The target is a putative pterin-4-alpha-carbinolamine dehydratase from Bacteroidota.

Target sequence: MKPVLTDSELHLAIPTLKAWKIENDHLVKHFRFDDFSEAFAFMSRVALLSEKLNHHAHWLAVYNKVSLSLQTHEAGGITEKDLEFARMVDDFAD

Starting nanobody, numbered sequentially along the chain: EVQLVESGGGLVQAGGSLRLSCVASGIIVSEHILAWYRQPPGNERDWVATIFPSGPNYADSVKGRFTVSRDNAKNTLYLQMNSLEPEDTATYYCWDTRSRIWGQGTLVTVSS

The two are predicted to dock like this:
């Protein structure tokens, strides 16, 4: 099991990601799309990634806005699994 | 015990190239998130590039000029630096997210 990253380690890692933030021991990012169809397409890609990696985010979607909250539940914090997931998700939004 | 050893720094003229190496022991480079940071003289460390198992990310200031890569057989992380500018002058460090280890650094000086 990968270790939980400390706050200082997370602050060093955050610049390597695009606009992710740390909130309540979760790695959080808010996305906005042109309409629901684009938001749903994004969520579908995230869903496929989640199955591939066996790693699942908390997510909230309202029309064209999607919020993702990442944590490694079994570790009780943010790990390298969350950083890798976030990086791959950013590729979808580009 | 995890160790990271940087090498390849030196003096180079603007427009030139250098390749930095970070030889790792105690970890498997292909399975870790590893990064290059640099510390310009009299300044704080700045992020340069990170390599994830899924691929690399770069700071805007080096994108298109620097390339991070791995050699799994040598358990080594590389930073290929092209089109070097005087602003790239710094001590370069590699860093492993999981083991919390920094190397000792390697100095790159870019003369105009």
């Amino acid at each position: 099991m990968k270790p939980v990253l400390t706050d200082s380690e997370l602050h060093l890692a955050i610049p390597t990601l695009k606009a992710w933030k740390i909130e309540n021991d979760h790695l959080v990012k808010h996305f906005r799309f042109d309409d629901f169809s684009e938001a749903f397409a994004f969520m579908s890609r995230v869903a496929l990634l989640s199955e591939k990696l066996n790693h699942h985010a908390h997510w909230l979607a309202v029309y064209n806005k999607v919020s993702l909250s990442l944590q490694t539940h079994e570790a009780g914090g943010i790990t390298e699994k969350d950083l890798e997931f976030a990086r791959m998700v950013d590729d979808f939004a580009d | 015990e995890v160790q990271l050893v940087e090498s390849g720094g030196g003096l180079v003229q603007a427009g030139g190239s250098l390749r930095l190496s970070c030889v790792a022991s105690g970890i498997i480079v292909s399975e870790h998130i590893l990064a290059w940071y640099r510390q310009p003289p009299g300044n704080e460390r700045d992020w340069v590039a990170t390599i994830f198992p899924s691929g690399p990310n770069y700071a805007d200031s080096v994108k298109g000029r620097f390339t991070v890569s791995r050699d799994n057989a040598k358990n080594t992380l590389y930073l290929q630096m092209n089109s070097l500018e005087p602003e790239d002058t710094a001590t370069y460090y590699c860093w492993d997210t999981r083991s919390r280890i920094w190397g000792q650094g390697t100095l790159v000086t870019v003369s105009s």

All structures and changes in binding described here are computational predictions rather than measurements.

## Mutant 1: F52W+N57S

Compared with the starting design, F52W+N57S is predicted to bind far more weakly. In the binder's CDR2, F52 originally rests against target L17, L83, E84 and R87, while N57 hydrogen-bonds to target R87 and the T16 backbone. The mutant has no reliable modelled placement, and the two substitutions' effects cannot be separated.

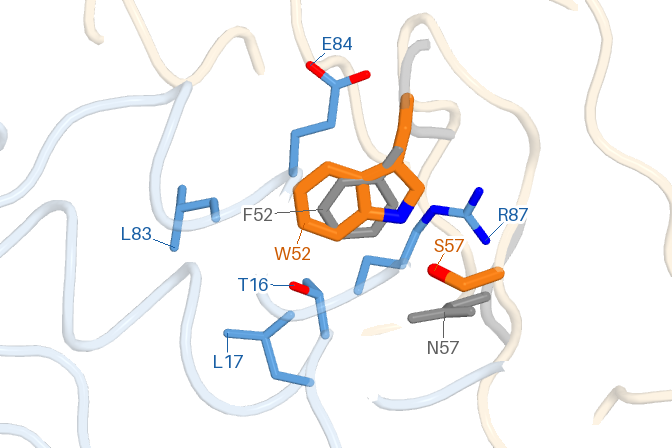
F52W+N57S near target T16, L17, L83, E84 and R87, with old side chains gray, new ones orange and target residues blue. Here and below, any dashes link polar atoms that lie close in one sampled model; some don't hold up in repeat predictions, and the text doesn't count them.

## Mutant 2: G55P

With G55P, the complex is expected to form much less readily than with the starting design. G55 in CDR2 only grazes target R87, so its contacts explain little. Proline may forbid a backbone conformation that glycine allows.

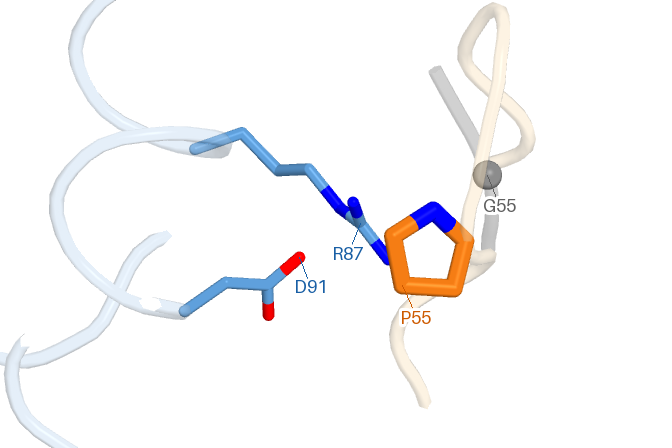
G55P overlaid on the earlier pose, near target R87 and D91.

## Mutant 3: S54T

Predicted binding by S54T falls far behind that of the starting design. S54 in CDR2 hydrogen-bonds to target E84 through both backbone and side chain, and lies against target M88. Threonine retains a hydroxyl, but its extra methyl may crowd this arrangement; no dependable structure emerges to confirm this.

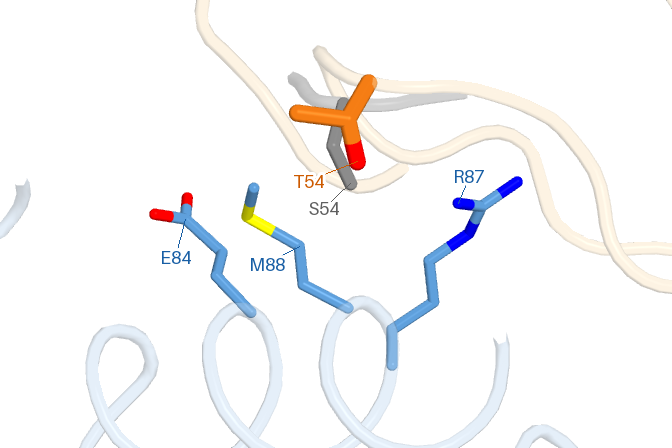
S54T beside target E84, R87 and M88.

## Mutant 4: S54L

The computed outcome of S54L is a large loss of binding, so the starting design stays in place. Leucine could in principle suit target M88, but it lacks the hydroxyl that bonds to target E84 and may be too bulky. Its own contacts are unresolved.

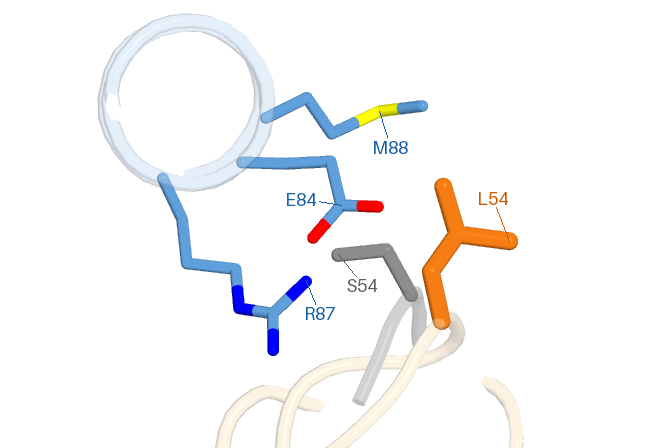
S54L overlaid on the earlier pose, near target E84, R87 and M88.

## Mutant 5: P53R+P56I

P53R+P56I is predicted to improve binding and becomes the best design so far. In CDR2, position 53 exchanges packing against target E84 for a backbone hydrogen bond to it, plausibly because arginine has the amide hydrogen that proline lacks. Position 56 gives up its backbone bond to target R87 and now only brushes it. In CDR3, R100 gains a bond to the backbone of target V4. Neither substitution can be credited alone.

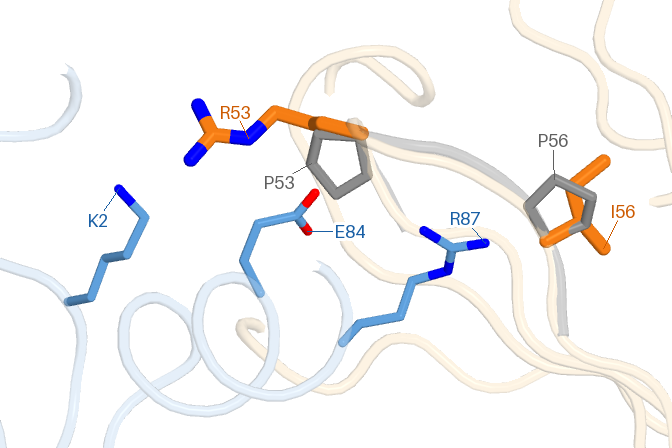
P53R+P56I with target K2, E84 and R87.

## Mutant 6: I33F

With I33F, the modelled interface binds worse than that of the best design so far. I33 in CDR1 sits against target E80 and L83, whereas phenylalanine meets E80 and E84. Binder T97 also loses a hydrogen bond to target E80. The ring appears to trade a hydrophobic partner for a less suitable acidic one.

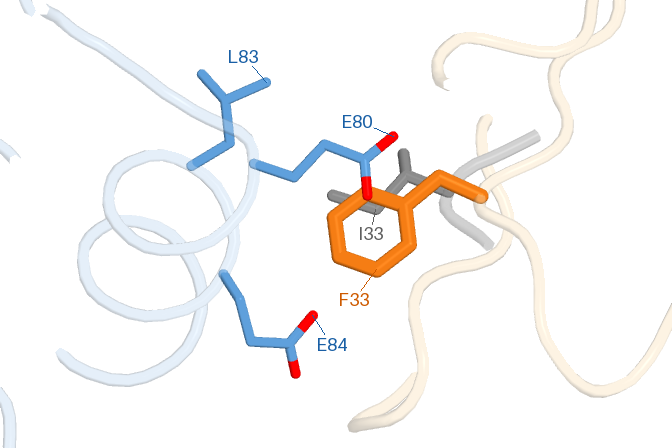
I33F beside target E80, L83 and E84.

## Mutant 7: G55Y+R100K

Against the best design so far, G55Y+R100K is far weaker in predicted binding. Binder G55 scarcely reaches target R87, but R100 forms a salt bridge with target E9 and bonds to the V4 backbone. Tyrosine may strain CDR2, or lysine may fail to reproduce arginine's hydrogen bonding. With no reliable structure, the cause stays open.

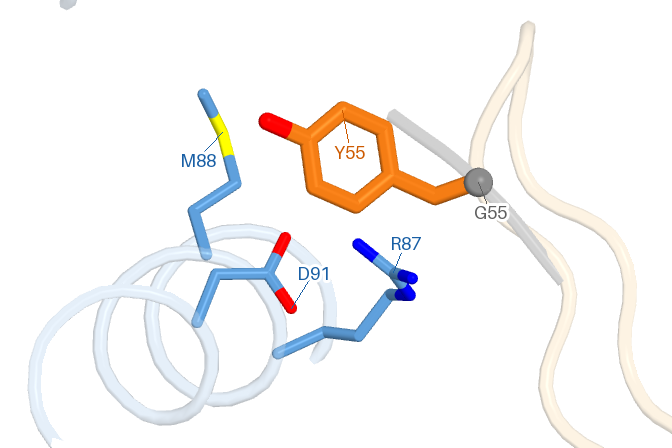
G55Y overlaid on the earlier pose, near target R87, M88 and D91.

## Mutant 8: R100M

Upon R100M, the complex is predicted to form far less readily, and its geometry is uncertain. Methionine is long and flexible but uncharged, and its side chain donates no hydrogen bonds. The loss probably reflects removal of arginine's polar links to target E9 and V4.

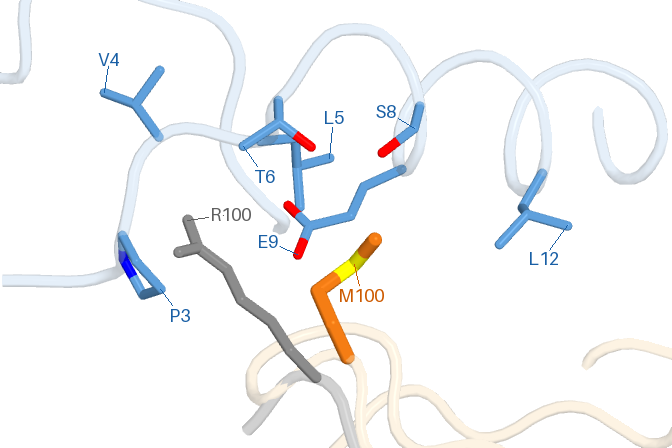
R100M overlaid on the earlier pose, near target P3 to T6, S8, E9 and L12.

## Mutant 9: F52I

Modelled binding by F52I trails the best design so far by a wide margin, with no convincing placement on the target. Isoleucine remains hydrophobic, but its short, branched shape probably cannot span target L17, L83, E84 and R87 as the flat phenyl ring does.

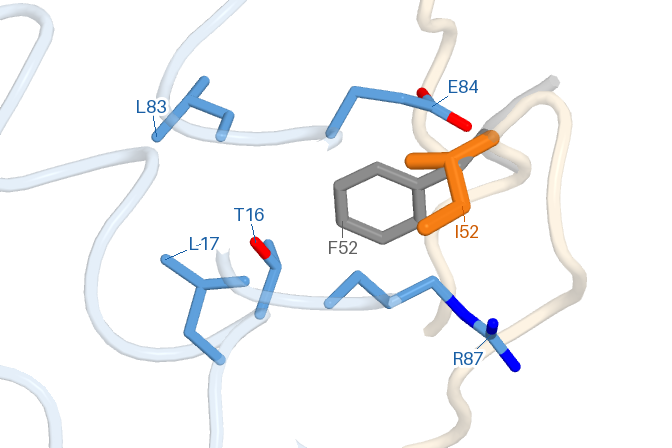
F52I overlaid on the earlier pose, near target T16, L17, L83, E84 and R87.

## Mutant 10: F52H

F52H results in a large predicted loss of binding. Histidine keeps a flat ring, but a smaller, more polar one that is likely a poor partner for target L17 and L83. Although its contacts cannot be assigned, the result suggests that aromaticity alone is insufficient here.

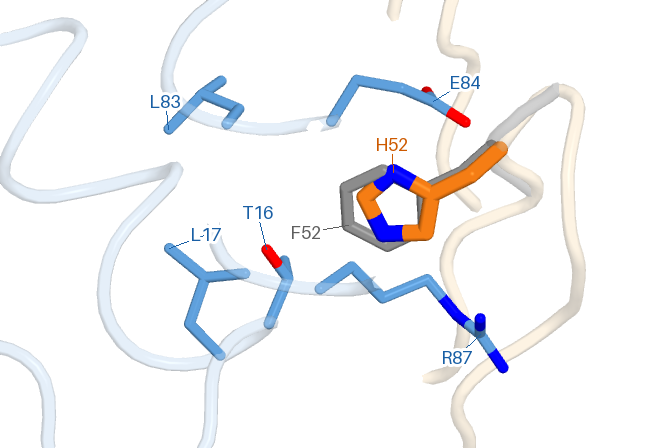
F52H overlaid on the earlier pose, near target T16, L17, L83, E84 and R87.

## Mutant 11: S54Q+R98Y

S54Q+R98Y is expected to impair binding severely. In the best design so far, S54 hydrogen-bonds to target E84 and R87, while R98 in CDR3 lies against target K2, P3 and E80. Tyrosine would remove a repulsion with K2, but glutamine may be too long for serine's site. The mutant's placement is uncertain, and either substitution could be responsible.

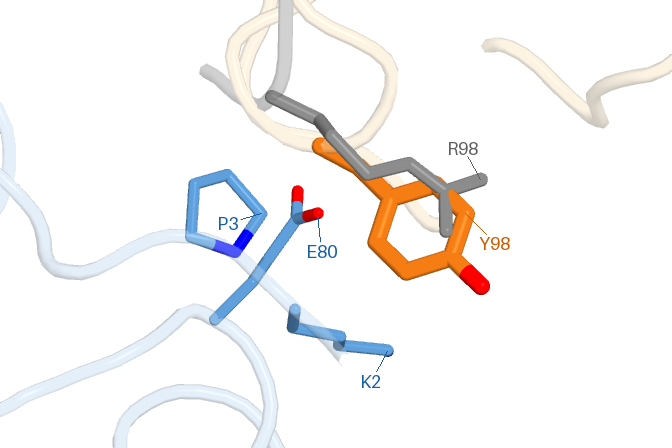
R98Y beside target K2, P3 and E80.

## Mutant 12: N57T

For N57T, the interface is computed to bind far worse, and no trustworthy structure results. The amide of binder N57 links the target's T16 backbone to its R87. Threonine is also polar, but is probably too short to reach both partners.

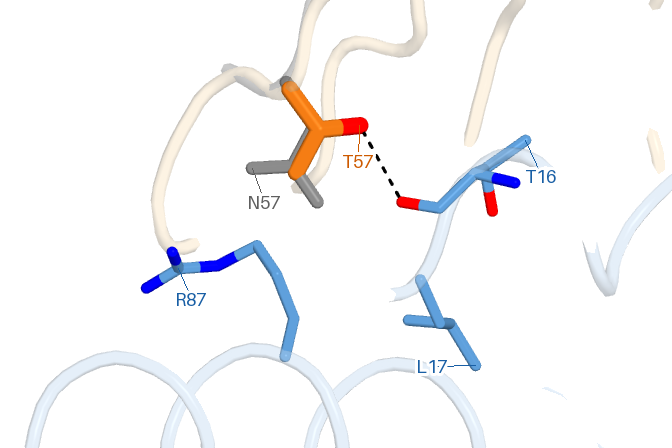
N57T beside target T16, L17 and R87.

## Mutant 13: T97W

T97W is predicted to bind far more strongly than the best design so far and is carried forward. Threonine at this CDR3 position hydrogen-bonds to target E80; tryptophan instead spreads across target L5, E9, L12, A13 and L83. Burying this largely hydrophobic patch probably outweighs the lost bond.

Other binder residues adjust as well. R53 gains a salt bridge with target E84, R100 bonds to the backbone of target P3, and T50 switches from packing to hydrogen bonding with target T16. R98 no longer lies near the like charge of target K2.

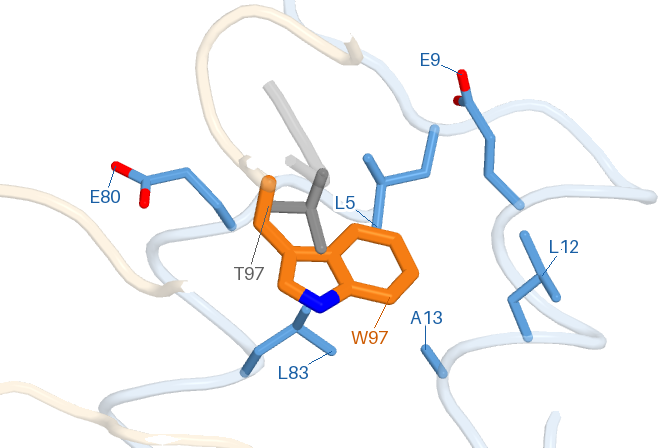
T97W among target L5, E9, L12, A13, E80 and L83.

## Mutant 14: R100Y

With R100Y, the modelled complex forms less readily. Binder R100 now bonds to the backbones of target K2, P3 and V4 and pairs with E9. Tyrosine touches K2, L5 and E9 but makes none of these polar links, which likely explains the decline. Elsewhere, binder R53 gains a salt bridge with target E80, while R98 loses its packing there and S54 loses a backbone bond to target R87.

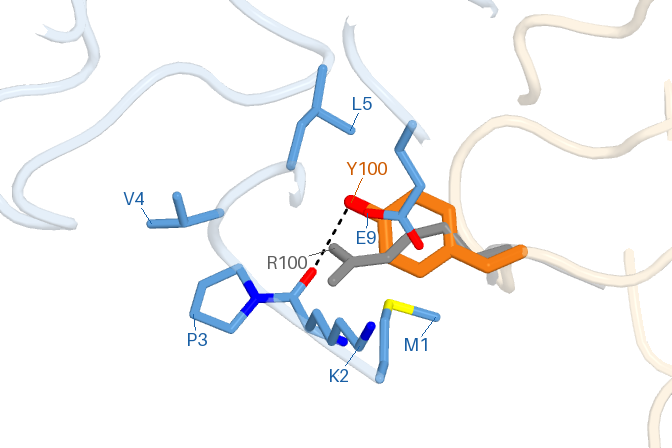
R100Y beside target M1 to L5 and E9.

## Mutant 15: R98N

Predicted binding by R98N surpasses that of the best design so far, and the substitution is kept. Asparagine stays against target E80 but forfeits arginine's salt bridge to it. The contacts do not explain the gain, but it shows that a salt bridge can be dispensable.

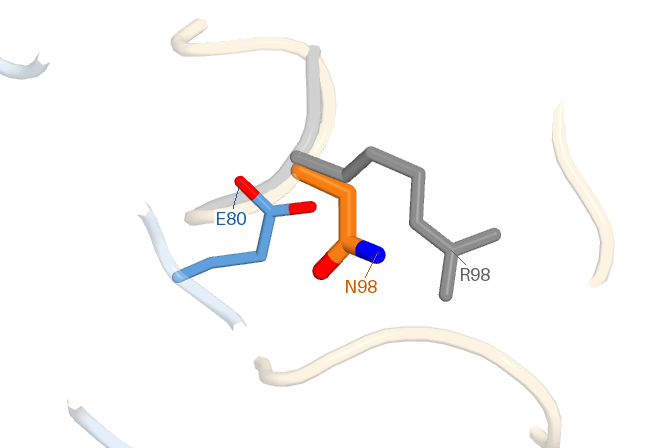
R98N beside target E80.

## Mutant 16: F52H

The predicted outcome of F52H, now alongside T97W and R98N, is again a large loss of binding without a well-defined complex. The changes in CDR3 apparently cannot compensate for removing the phenyl ring from target L17 and L83.

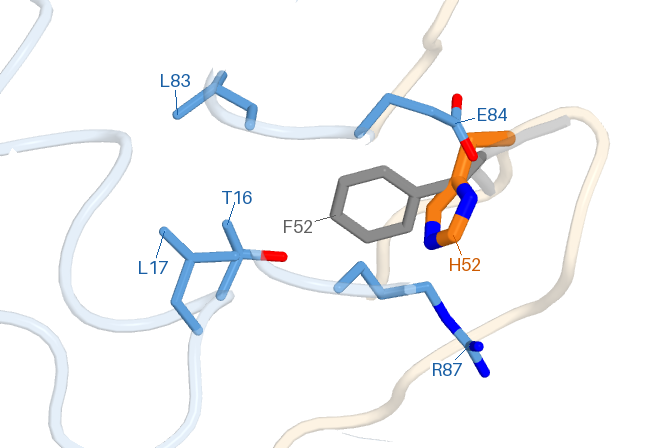
F52H overlaid on the earlier pose, near target T16, L17, L83, E84 and R87.

## Mutant 17: N57S

N57S is predicted to impair binding greatly. Serine only skims target T16 and R87, to both of which asparagine hydrogen-bonds, supporting the inference that reach matters. This substitution could account for the loss with F52W+N57S, although F52W remains untested alone.

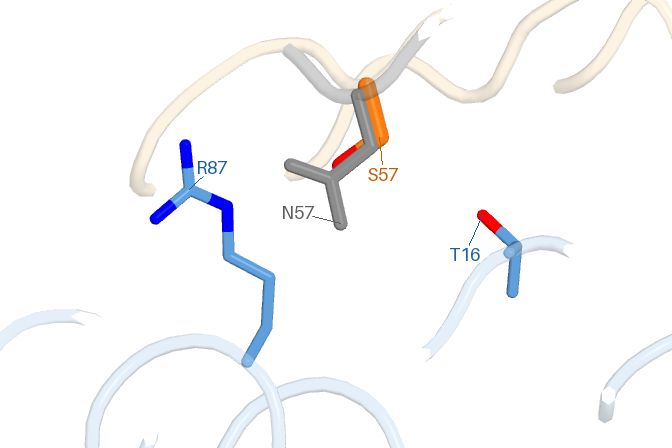
N57S beside target T16 and R87.

## Mutant 18: S54D

For S54D, the interface is expected to bind far worse and cannot be modelled with confidence. Aspartate replaces the hydroxyl bonded to target E84 with a negative charge that probably repels it. Like every other replacement tried here, it is also larger than serine.

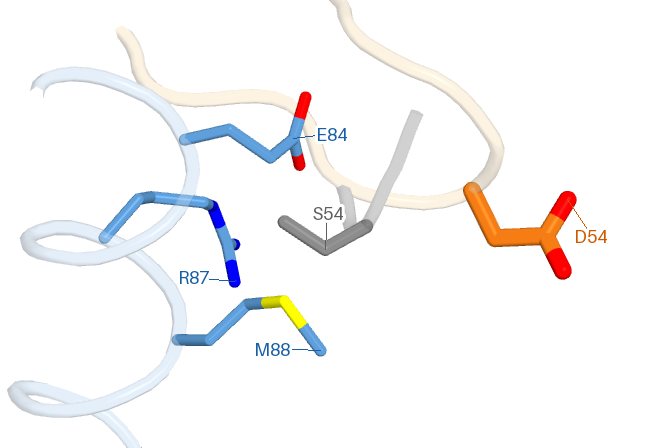
S54D overlaid on the earlier pose, near target E84, R87 and M88.

## The resulting design

The best design overall is mutant 15, which carries P53R+P56I+T97W+R98N and is predicted to bind far better than the starting nanobody.

Final sequence: EVQLVESGGGLVQAGGSLRLSCVASGIIVSEHILAWYRQPPGNERDWVATIFRSGINYADSVKGRFTVSRDNAKNTLYLQMNSLEPEDTATYYCWDWNSRIWGQGTLVTVSS

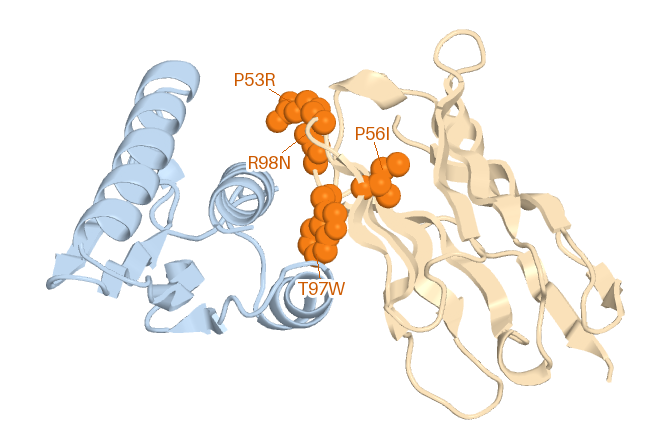
The final complex, with the target pale blue, the binder pale orange and the substituted side chains as orange spheres.

The predictions favor a binder that covers the target's hydrophobic patches and surrounds them with closely fitted polar contacts. In CDR3, this means a large aromatic, W97, against target L5, L12, A13 and L83, and arginine at 100 to engage target E9 and the N-terminal backbone. Asparagine is preferred to arginine at 98. In CDR2, it means phenylalanine at 52 against target L17 and L83, a small hydroxyl at 54 for target E84, and an amide at 57 joining target T16 and R87. Binder R53 and I56 are supported only as a pair. Framework residues Y37 and W102 contact target L12, and W47 contacts target P15 and T16, though their importance is untested.

The predictions disfavor enlarging binder S54, shortening N57, replacing F52 with an aliphatic or polar residue, removing the charge of R100, and placing phenylalanine at 33 or proline at 55.